The target is rho GTPase-activating protein gacJJ from Ixodoidea: MDTVVSNMHSPCGSLPDPDCQGYLCKLSQQWKSWKKRFLVLKDACLYFYKDRNAPVAVGAFLLHGYRVQSCSMTGKKNTFEAIPPEPLMRHLRFLADTEYEKKRWLASMEYSIDRWIKV

The starting design is a 67-residue minibinder: MRRLREIFRRYLPPSLLPFFEAFLRAYQRYRREGLSPEDAVELAFIEYFSPEENAAFLRALLEELAQ

Here is the predicted structure of the unmutated complex.
């Protein structure tokens, strides 16, 4: 747990052996718009960076207990979501550039979440 | 603390009072796990709110709880 806070304050290149990383668009709930972020997935935690060279993450997200799945959004292809285990927790939606990237992220998140639960 | 509830009332509409109790439970859970007050605030906060979109709210909580 304390590792998560330390990672949030570190550059994305300092996180060893990520489960997945790359650019995705994340839906901003405040503005109802897609924001491009460099994401790093490590040990069921997502770290969001403004770009790959950012000195610290702009935020993080804990996927413990989450379900990830494909979703449908009007006028968009290659969207997926992270569904919270409780209604007050954050609900995230993502947009990938290609179906391949969408599938890669879904598989990586499912694997990371499942591995964390077993630990 | 009464001050913590007042901070939530300042930044959240009244219909979102359940977030106060949810945040407090998460914060206390992290504290029982041994995390510092500052780390516990940050982790409990990100379960419910975007730090990027709620920077002033997070700062107020840190000032109150992370001494």
């Amino acid at each position: 747990m304390d590792t998560v806070v330390s990672n949030m304050h570190s550059p994305c290149g300092s996180l060893p052996d990520p489960d997945c990383q790359g650019y995705l668009c994340k839906l901003s709930q405040q503005w109802k718009s897609w924001k491009k972020r460099f994401l790093v997935l490590k040990d069921a935690c997502l770290y969001f960076y403004k770009d790959r060279n950012a000195p610290v993450a702009v935020g993080a997200f804990l996927l413990h207990g989450y379900r990830v799945q494909s979703c449908s959004m009007t006028g968009k292809k290659n969207t997926f979501e992270a569904i919270p285990p409780e209604p007050l927790m954050r609900h995230l939606r993502f947009l990938a550039d290609t179906e391949y990237e969408k599938k890669r992220w879904l598989a990586s998140m499912e694997y990371s979440i499942d591995r964390w639960i077993k630990v | 603390m009464r001050r913590l509830r007042e901070i939530f009332r300042r930044y959240l509409p009244p219909s979102l009072l359940p977030f106060f109790e949810a945040f407090l439970r998460a914060y206390q859970r992290y504290r029982r796990e041994g995390l510092s007050p500052e780390d516990a605030v940050e982790l409990a906060f990100i379960e419910y709110f975007s730090p990027e979109e709620n920077a002033a709210f997070l700062r107020a909580l840190l000032e109150e709880l992370a001494q």

The site on the target includes an N-terminal stretch (Met1, Val4, Val5, His9), strand residues (Ser28, Arg37, Val58, Ala60, Leu62) and loop residues (Gln30, Leu88, Met89, Arg90). The binder meets it mainly with helix 3 and the following loop.

All structures and binding outcomes here come from computation, and none has been measured. Each mutant is made from, and compared with, the incumbent, meaning the best design so far. Changes always refer to binder residues.

What does Leu43Lys do? This helix 3 leucine rests against the target's Met1, Val4 and Val5.

Prediction: Computed binding goes down sharply, and the starting design remains the incumbent. The mutant cannot be placed reliably on the target. A likely reason is that lysine must give up water around its charge to enter this nonpolar patch, with little in return.

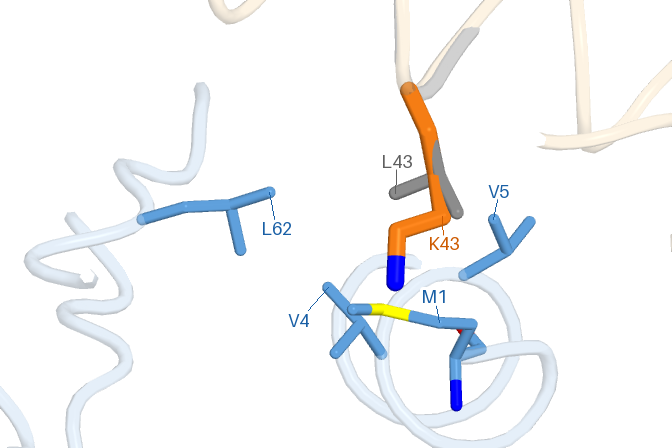
Leu43Lys laid onto the incumbent's pose, with the old side chain gray, the new one orange, and target Met1, Val4, Val5 and Leu62 blue. Dashes in these pictures mark polar contacts in a single prediction; the discussion ignores those that don't recur across predictions.

How does Tyr48Ile fare? The tyrosine, also in helix 3, lies against Leu88 and Met89 in a target loop.

Prediction: Computed binding goes far down, and the change is dropped. Again no dependable bound arrangement emerges. Isoleucine is hydrophobic, so that property alone seems insufficient; the loop may need the reach and flat face of a ring.

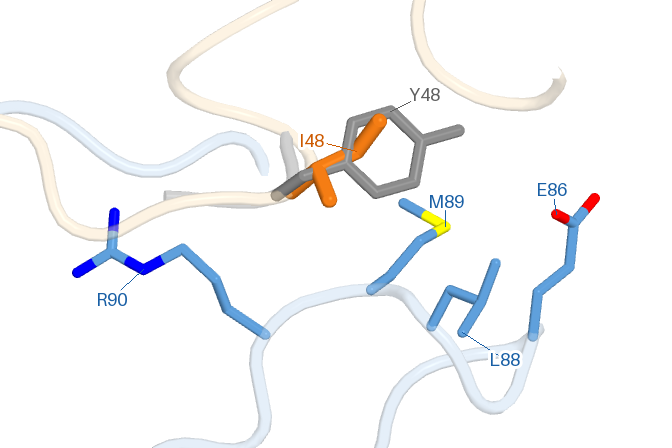
Tyr48Ile laid onto the incumbent's pose, beside target Glu86, Leu88, Met89 and Arg90.

What follows from Phe19Arg? In helix 2, the phenylalanine touches target Leu88.

Prediction: Computed binding goes up, and this mutant becomes the incumbent. Arg19 donates a hydrogen bond to the backbone of target Leu88, which a phenyl ring cannot do and which may explain the gain. Nearby, binder Pro18, Ile46 and Glu47 pick up contacts with target Leu88, Met8 and Leu62, respectively, while binder Leu43 loses target Val5.

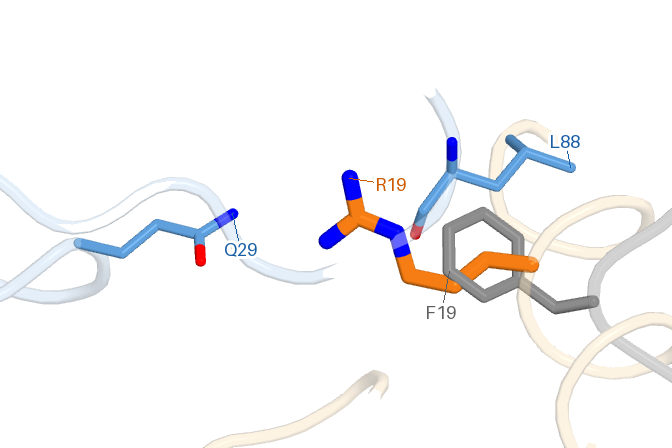
Phe19Arg with target Gln29 and Leu88.

What happens with Ile46Gln/Glu53His? Ile46, in helix 3, sits against target Met8, Ala60 and Leu62, and its backbone hydrogen-bonds to target Arg90. Glu53, in the following loop, hydrogen-bonds to target Ser28 and the backbone of target Gln29 and Gln30.

Prediction: The pair sends computed binding steeply down, and the incumbent stays. The mutant has no trustworthy modelled position. A polar amide in a nonpolar patch could be responsible, as could losing the glutamate's hydrogen bonds; the effects cannot be separated.

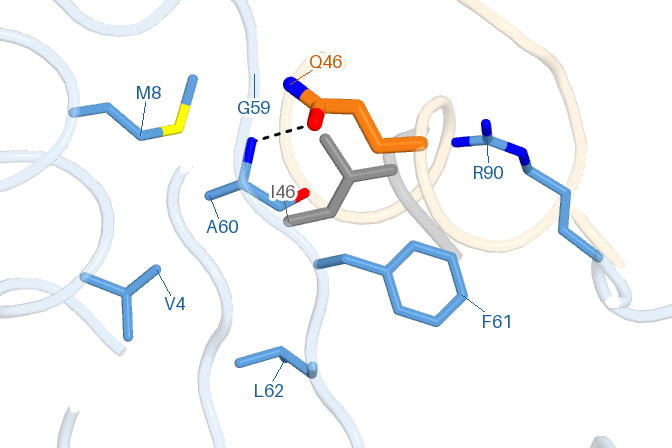
Ile46Gln among target residues including Met8, Ala60, Leu62 and Arg90.

What is the effect of Glu47Ile? This helix 3 glutamate touches target Leu62 and shares a main-chain hydrogen bond with target Arg90.

Prediction: Computed binding goes up by a large margin, and Ile47 joins Arg19 in the incumbent. The main-chain bond persists and the side chain now meets target Met89, though binder Tyr30 loses target Met1. These hydrophobic surroundings probably suit isoleucine better than a carboxylate, which is costly to shield from water.

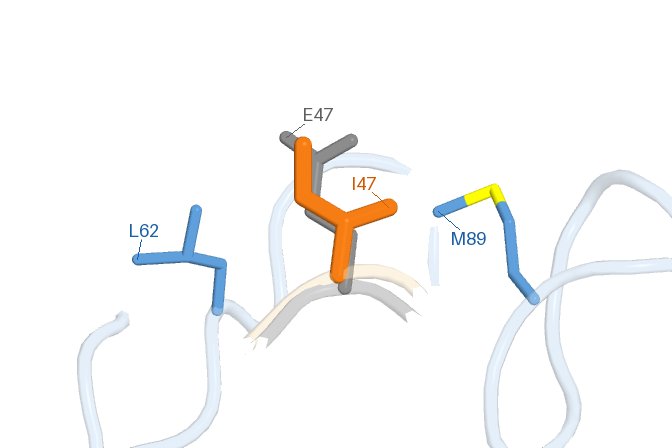
Glu47Ile with target Leu62 and Met89.

How does Ala22Ser/Ile46Arg compare? Ala22, in helix 2, only grazes target Leu88, while Ile46 covers target Met8, Ala60 and Leu62.

Prediction: Computed binding goes down heavily, so neither change is kept. Ser22 remains marginal. Arg46 trades the isoleucine's nonpolar contacts for target Phe61 and a hydrogen bond to the backbone of target Val58, and it lies close to the positive target Arg90. Poorer packing and charge repulsion are plausible causes, although contacts shift elsewhere too and the serine is not tested alone.

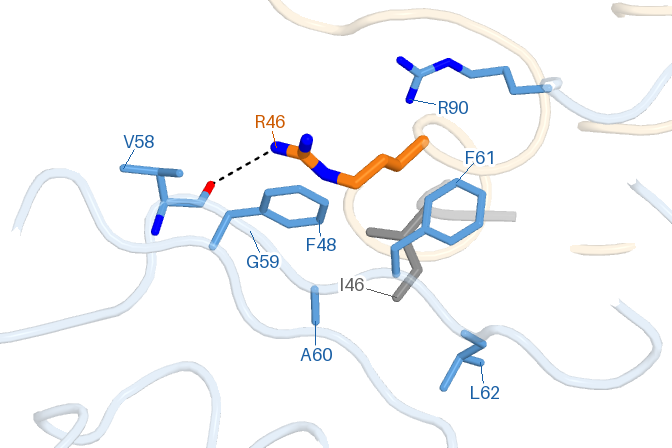
Ile46Arg near target Val58, Ala60, Phe61, Leu62 and Arg90.

What does Glu52Arg bring? This loop glutamate forms salt bridges with target Lys26 and Arg37 and leans on target Val58.

Prediction: Computed binding goes a long way down, and the incumbent keeps Glu52. The salt bridges vanish, and Arg52 sits near the like charge of target Arg37. Attraction has probably turned into repulsion.

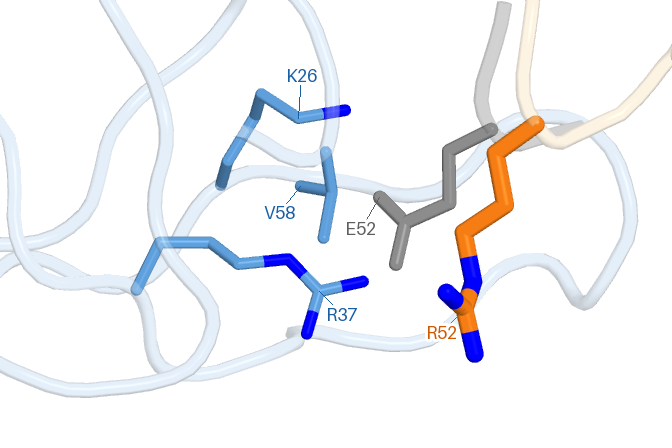
Glu52Arg with target Lys26, Arg37 and Val58.

What about Glu52Phe? It replaces the same glutamate, the partner of target Lys26, Arg37 and Val58.

Prediction: Here too computed binding goes down sharply, and the incumbent holds. Phe52 retains contact with target Val58 but cannot form salt bridges. Since a neutral replacement also fares badly, the missing negative charge offers a better common explanation than repulsion alone.

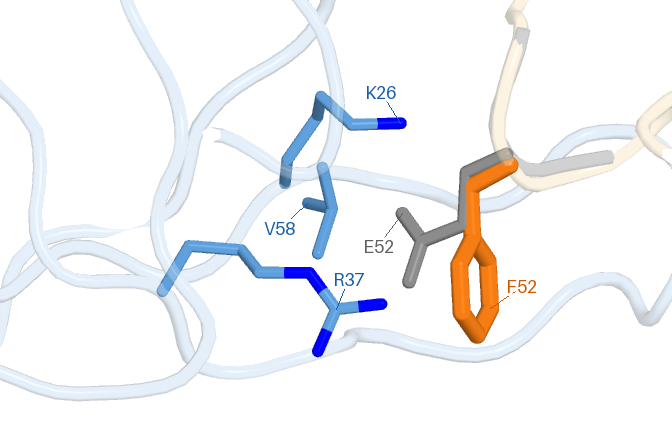
Glu52Phe with target Lys26, Arg37 and Val58.

Where does Ile47Gln lead? The isoleucine lies against target Met89, with its main chain bonded to that of target Arg90.

Prediction: Computed binding goes down, and Ile47 stays. Gln47 keeps the main-chain bond but touches target Leu62 in place of Met89, as the glutamate does. Glutamine is uncharged, which suggests that isoleucine's advantage involves its nonpolar surface as well as its lack of charge.

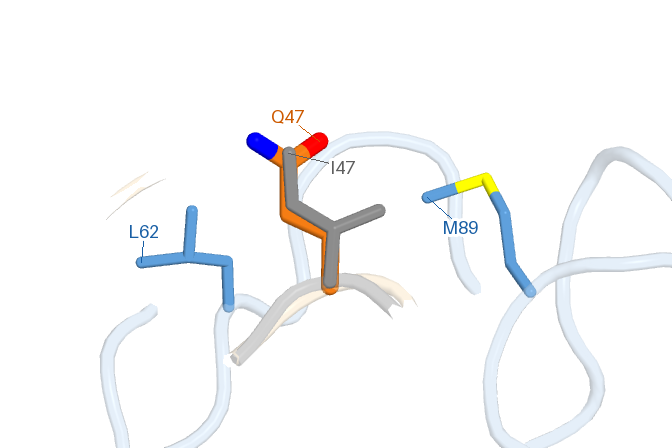
Ile47Gln with target Leu62 and Met89.

What comes of Leu16Ser/Ser50Asp? Leu16, in helix 2, has no lasting contact with the target, and Ser50, in the loop after helix 3, just brushes target Lys26 and Arg90.

Prediction: With this pair computed binding goes up, and both changes enter the incumbent. Ser16 likewise makes no lasting contact, whereas Asp50 forms salt bridges with target Lys26 and Arg90. An acid between these basic groups is the likelier source of the gain, but neither change is tested alone.

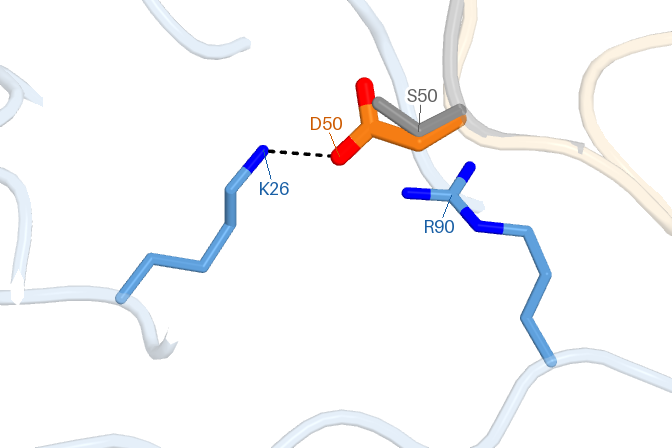
Ser50Asp with target Lys26 and Arg90.

How does Glu33Asp fare? This helix 2 glutamate makes no consistent contact with the target.

Prediction: Computed binding stays about level, and the change is not adopted. Asp33 does not engage the target either, although binder Leu43 loses touch with target Val5. Shortening an acid outside the interface presumably alters little.

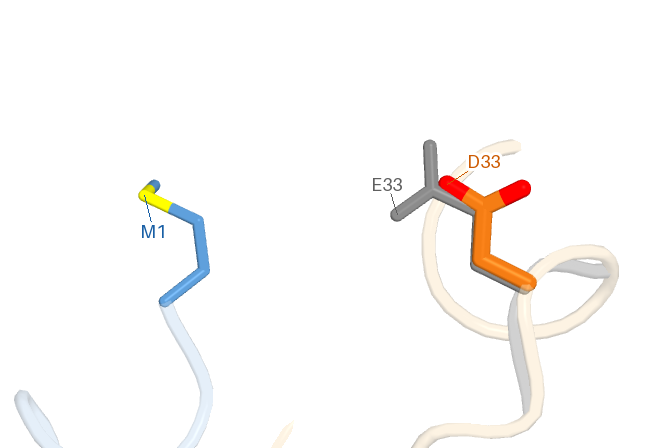
Glu33Asp with target Met1.

What does Asp50Ser/Glu53Tyr do? Asp50 pairs with target Lys26 and Arg90, and Glu53 hydrogen-bonds to target Ser28 and the backbone of target Gln29 and Gln30.

Prediction: Computed binding goes far down, leaving the incumbent in place. Ser50 hardly reaches target Arg90, and Tyr53 rests on target Ser28 and Gln30 without hydrogen bonds. Losing the salt bridges, the hydrogen bonds or both probably accounts for the fall.

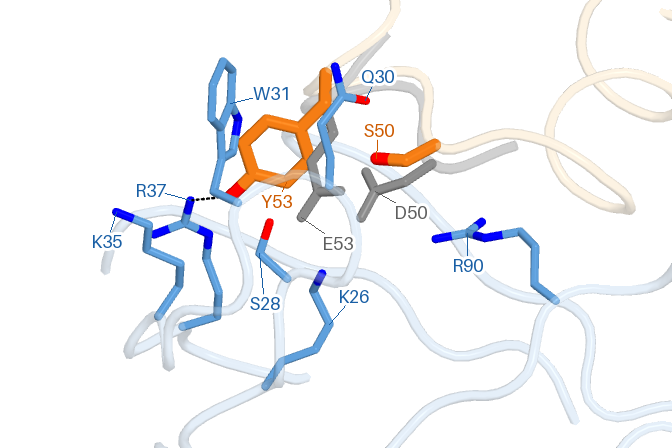
Asp50Ser/Glu53Tyr near target Lys26, Ser28, Gln30 and Arg90.

What happens with Asp39Ala/Ile47Asn? In helix 3, Asp39 contacts target Val5 and Ile47 contacts target Met89.

Prediction: This mutant takes computed binding down and is set aside. Ala39 scarcely meets target Val5. Asn47 touches target Met89 and Leu62 and hydrogen-bonds to the latter's backbone, but binder Ile46 loses target Leu62 and binder Pro51 loses target Gly59. The result fits a preference for a nonpolar residue at 47, even over an added hydrogen bond, though the alanine may contribute.

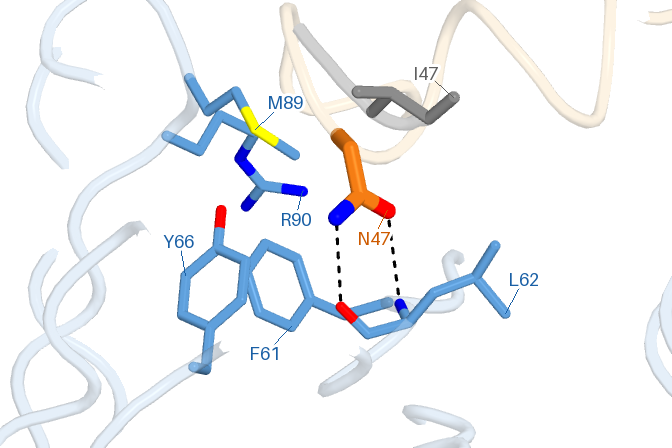
Ile47Asn near target Leu62, Tyr66, Met89 and Arg90.

How does Ile46Val/Glu53Thr compare? Ile46 spans target Met8, Ala60 and Leu62, while Glu53 hydrogen-bonds along target Ser28 to Gln30.

Prediction: Computed binding goes down, and the incumbent stands. Val46 keeps target Leu62 and its backbone bond to target Arg90, but misses target Met8 and Ala60. Thr53 only skims target Gln30, and binder Asp50 loses its salt bridge to target Arg90. Both replacements may be too short for their partners; the share of each is unknown.

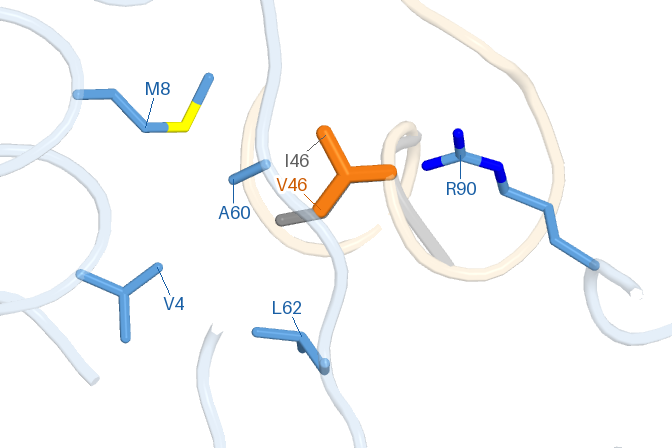
Ile46Val with target Val4, Met8, Ala60, Leu62 and Arg90.

What follows from Asp39Tyr? The aspartate sits against Val5 in the target's N-terminal helix.

Prediction: Computed binding is essentially unchanged, so Asp39 remains. Tyr39 hydrogen-bonds to the target backbone from Met1 to Val4 and lies against target Asp2 and Val5, while binder Leu43 loses target Val5. The contacts do not clearly explain why these additions bring no gain.

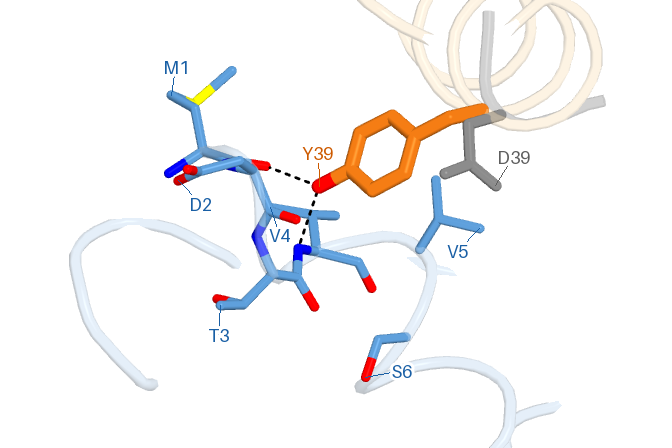
Asp39Tyr beside target Met1 through Ser6.

What is the effect of Glu42His? This helix 3 glutamate touches target Val5 and hydrogen-bonds to target His9.

Prediction: Computed binding holds roughly steady, and the incumbent is retained. His42 still touches target Val5 but lacks the hydrogen bond, and binder Ile46 loses target Met8. The bond to target His9 seems to be worth little, perhaps because water can replace it.

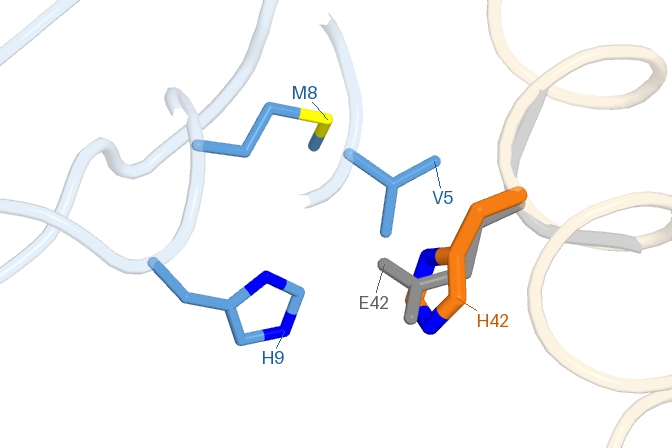
Glu42His with target Val5, Met8 and His9.

The best design overall carries Leu16Ser/Phe19Arg/Glu47Ile/Ser50Asp. Its computed binding is far above that of the start, and its interface is modelled with confidence.

Its sequence is: MRRLREIFRRYLPPSSLPRFEAFLRAYQRYRREGLSPEDAVELAFIIYFDPEENAAFLRALLEELAQ

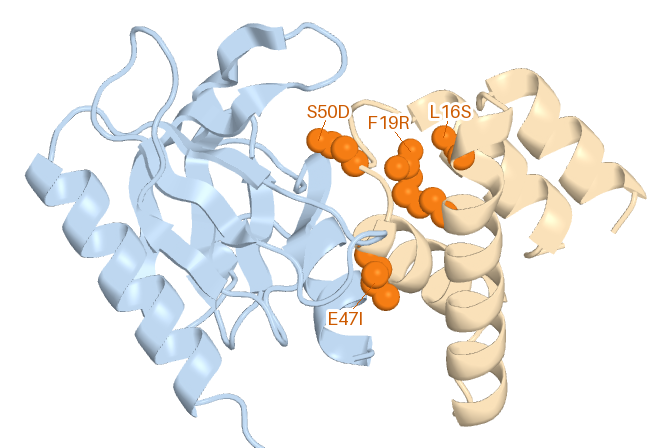
The whole final complex, with the target pale blue, the binder pale orange and the side chains of Leu16Ser/Phe19Arg/Glu47Ile/Ser50Asp as orange spheres.

Against this target, the predictions favor a hydrophobic face on binder helix 3. Leu43 meets target Met1, Val4 and Val5; Ile46 reaches target Met8, Ala60 and Leu62; Ile47 meets target Met89; and the aromatic Tyr48 covers target Leu88 and Met89. The binder backbone at 46 and 47 also hydrogen-bonds to target Arg90.

In the following loop they favor acids: Asp50 by target Lys26 and Arg90, Glu52 by target Arg37, and Glu53 accepting hydrogen bonds from target Ser28 to Gln30. The evidence for binder positions 46, 50 and 53 comes only from paired changes and is less certain. Arginine is preferred to phenylalanine at binder position 19, although its hydrogen bond is not among the final modelled contacts. Binder positions 33, 39 and 42 each tolerate the single change tried.

For strong predicted binding, avoid putting charged or polar side chains on the hydrophobic face, shortening Ile46 or removing the ring of Tyr48, and avoid neutralizing or reversing the negative charges in the binder's loop.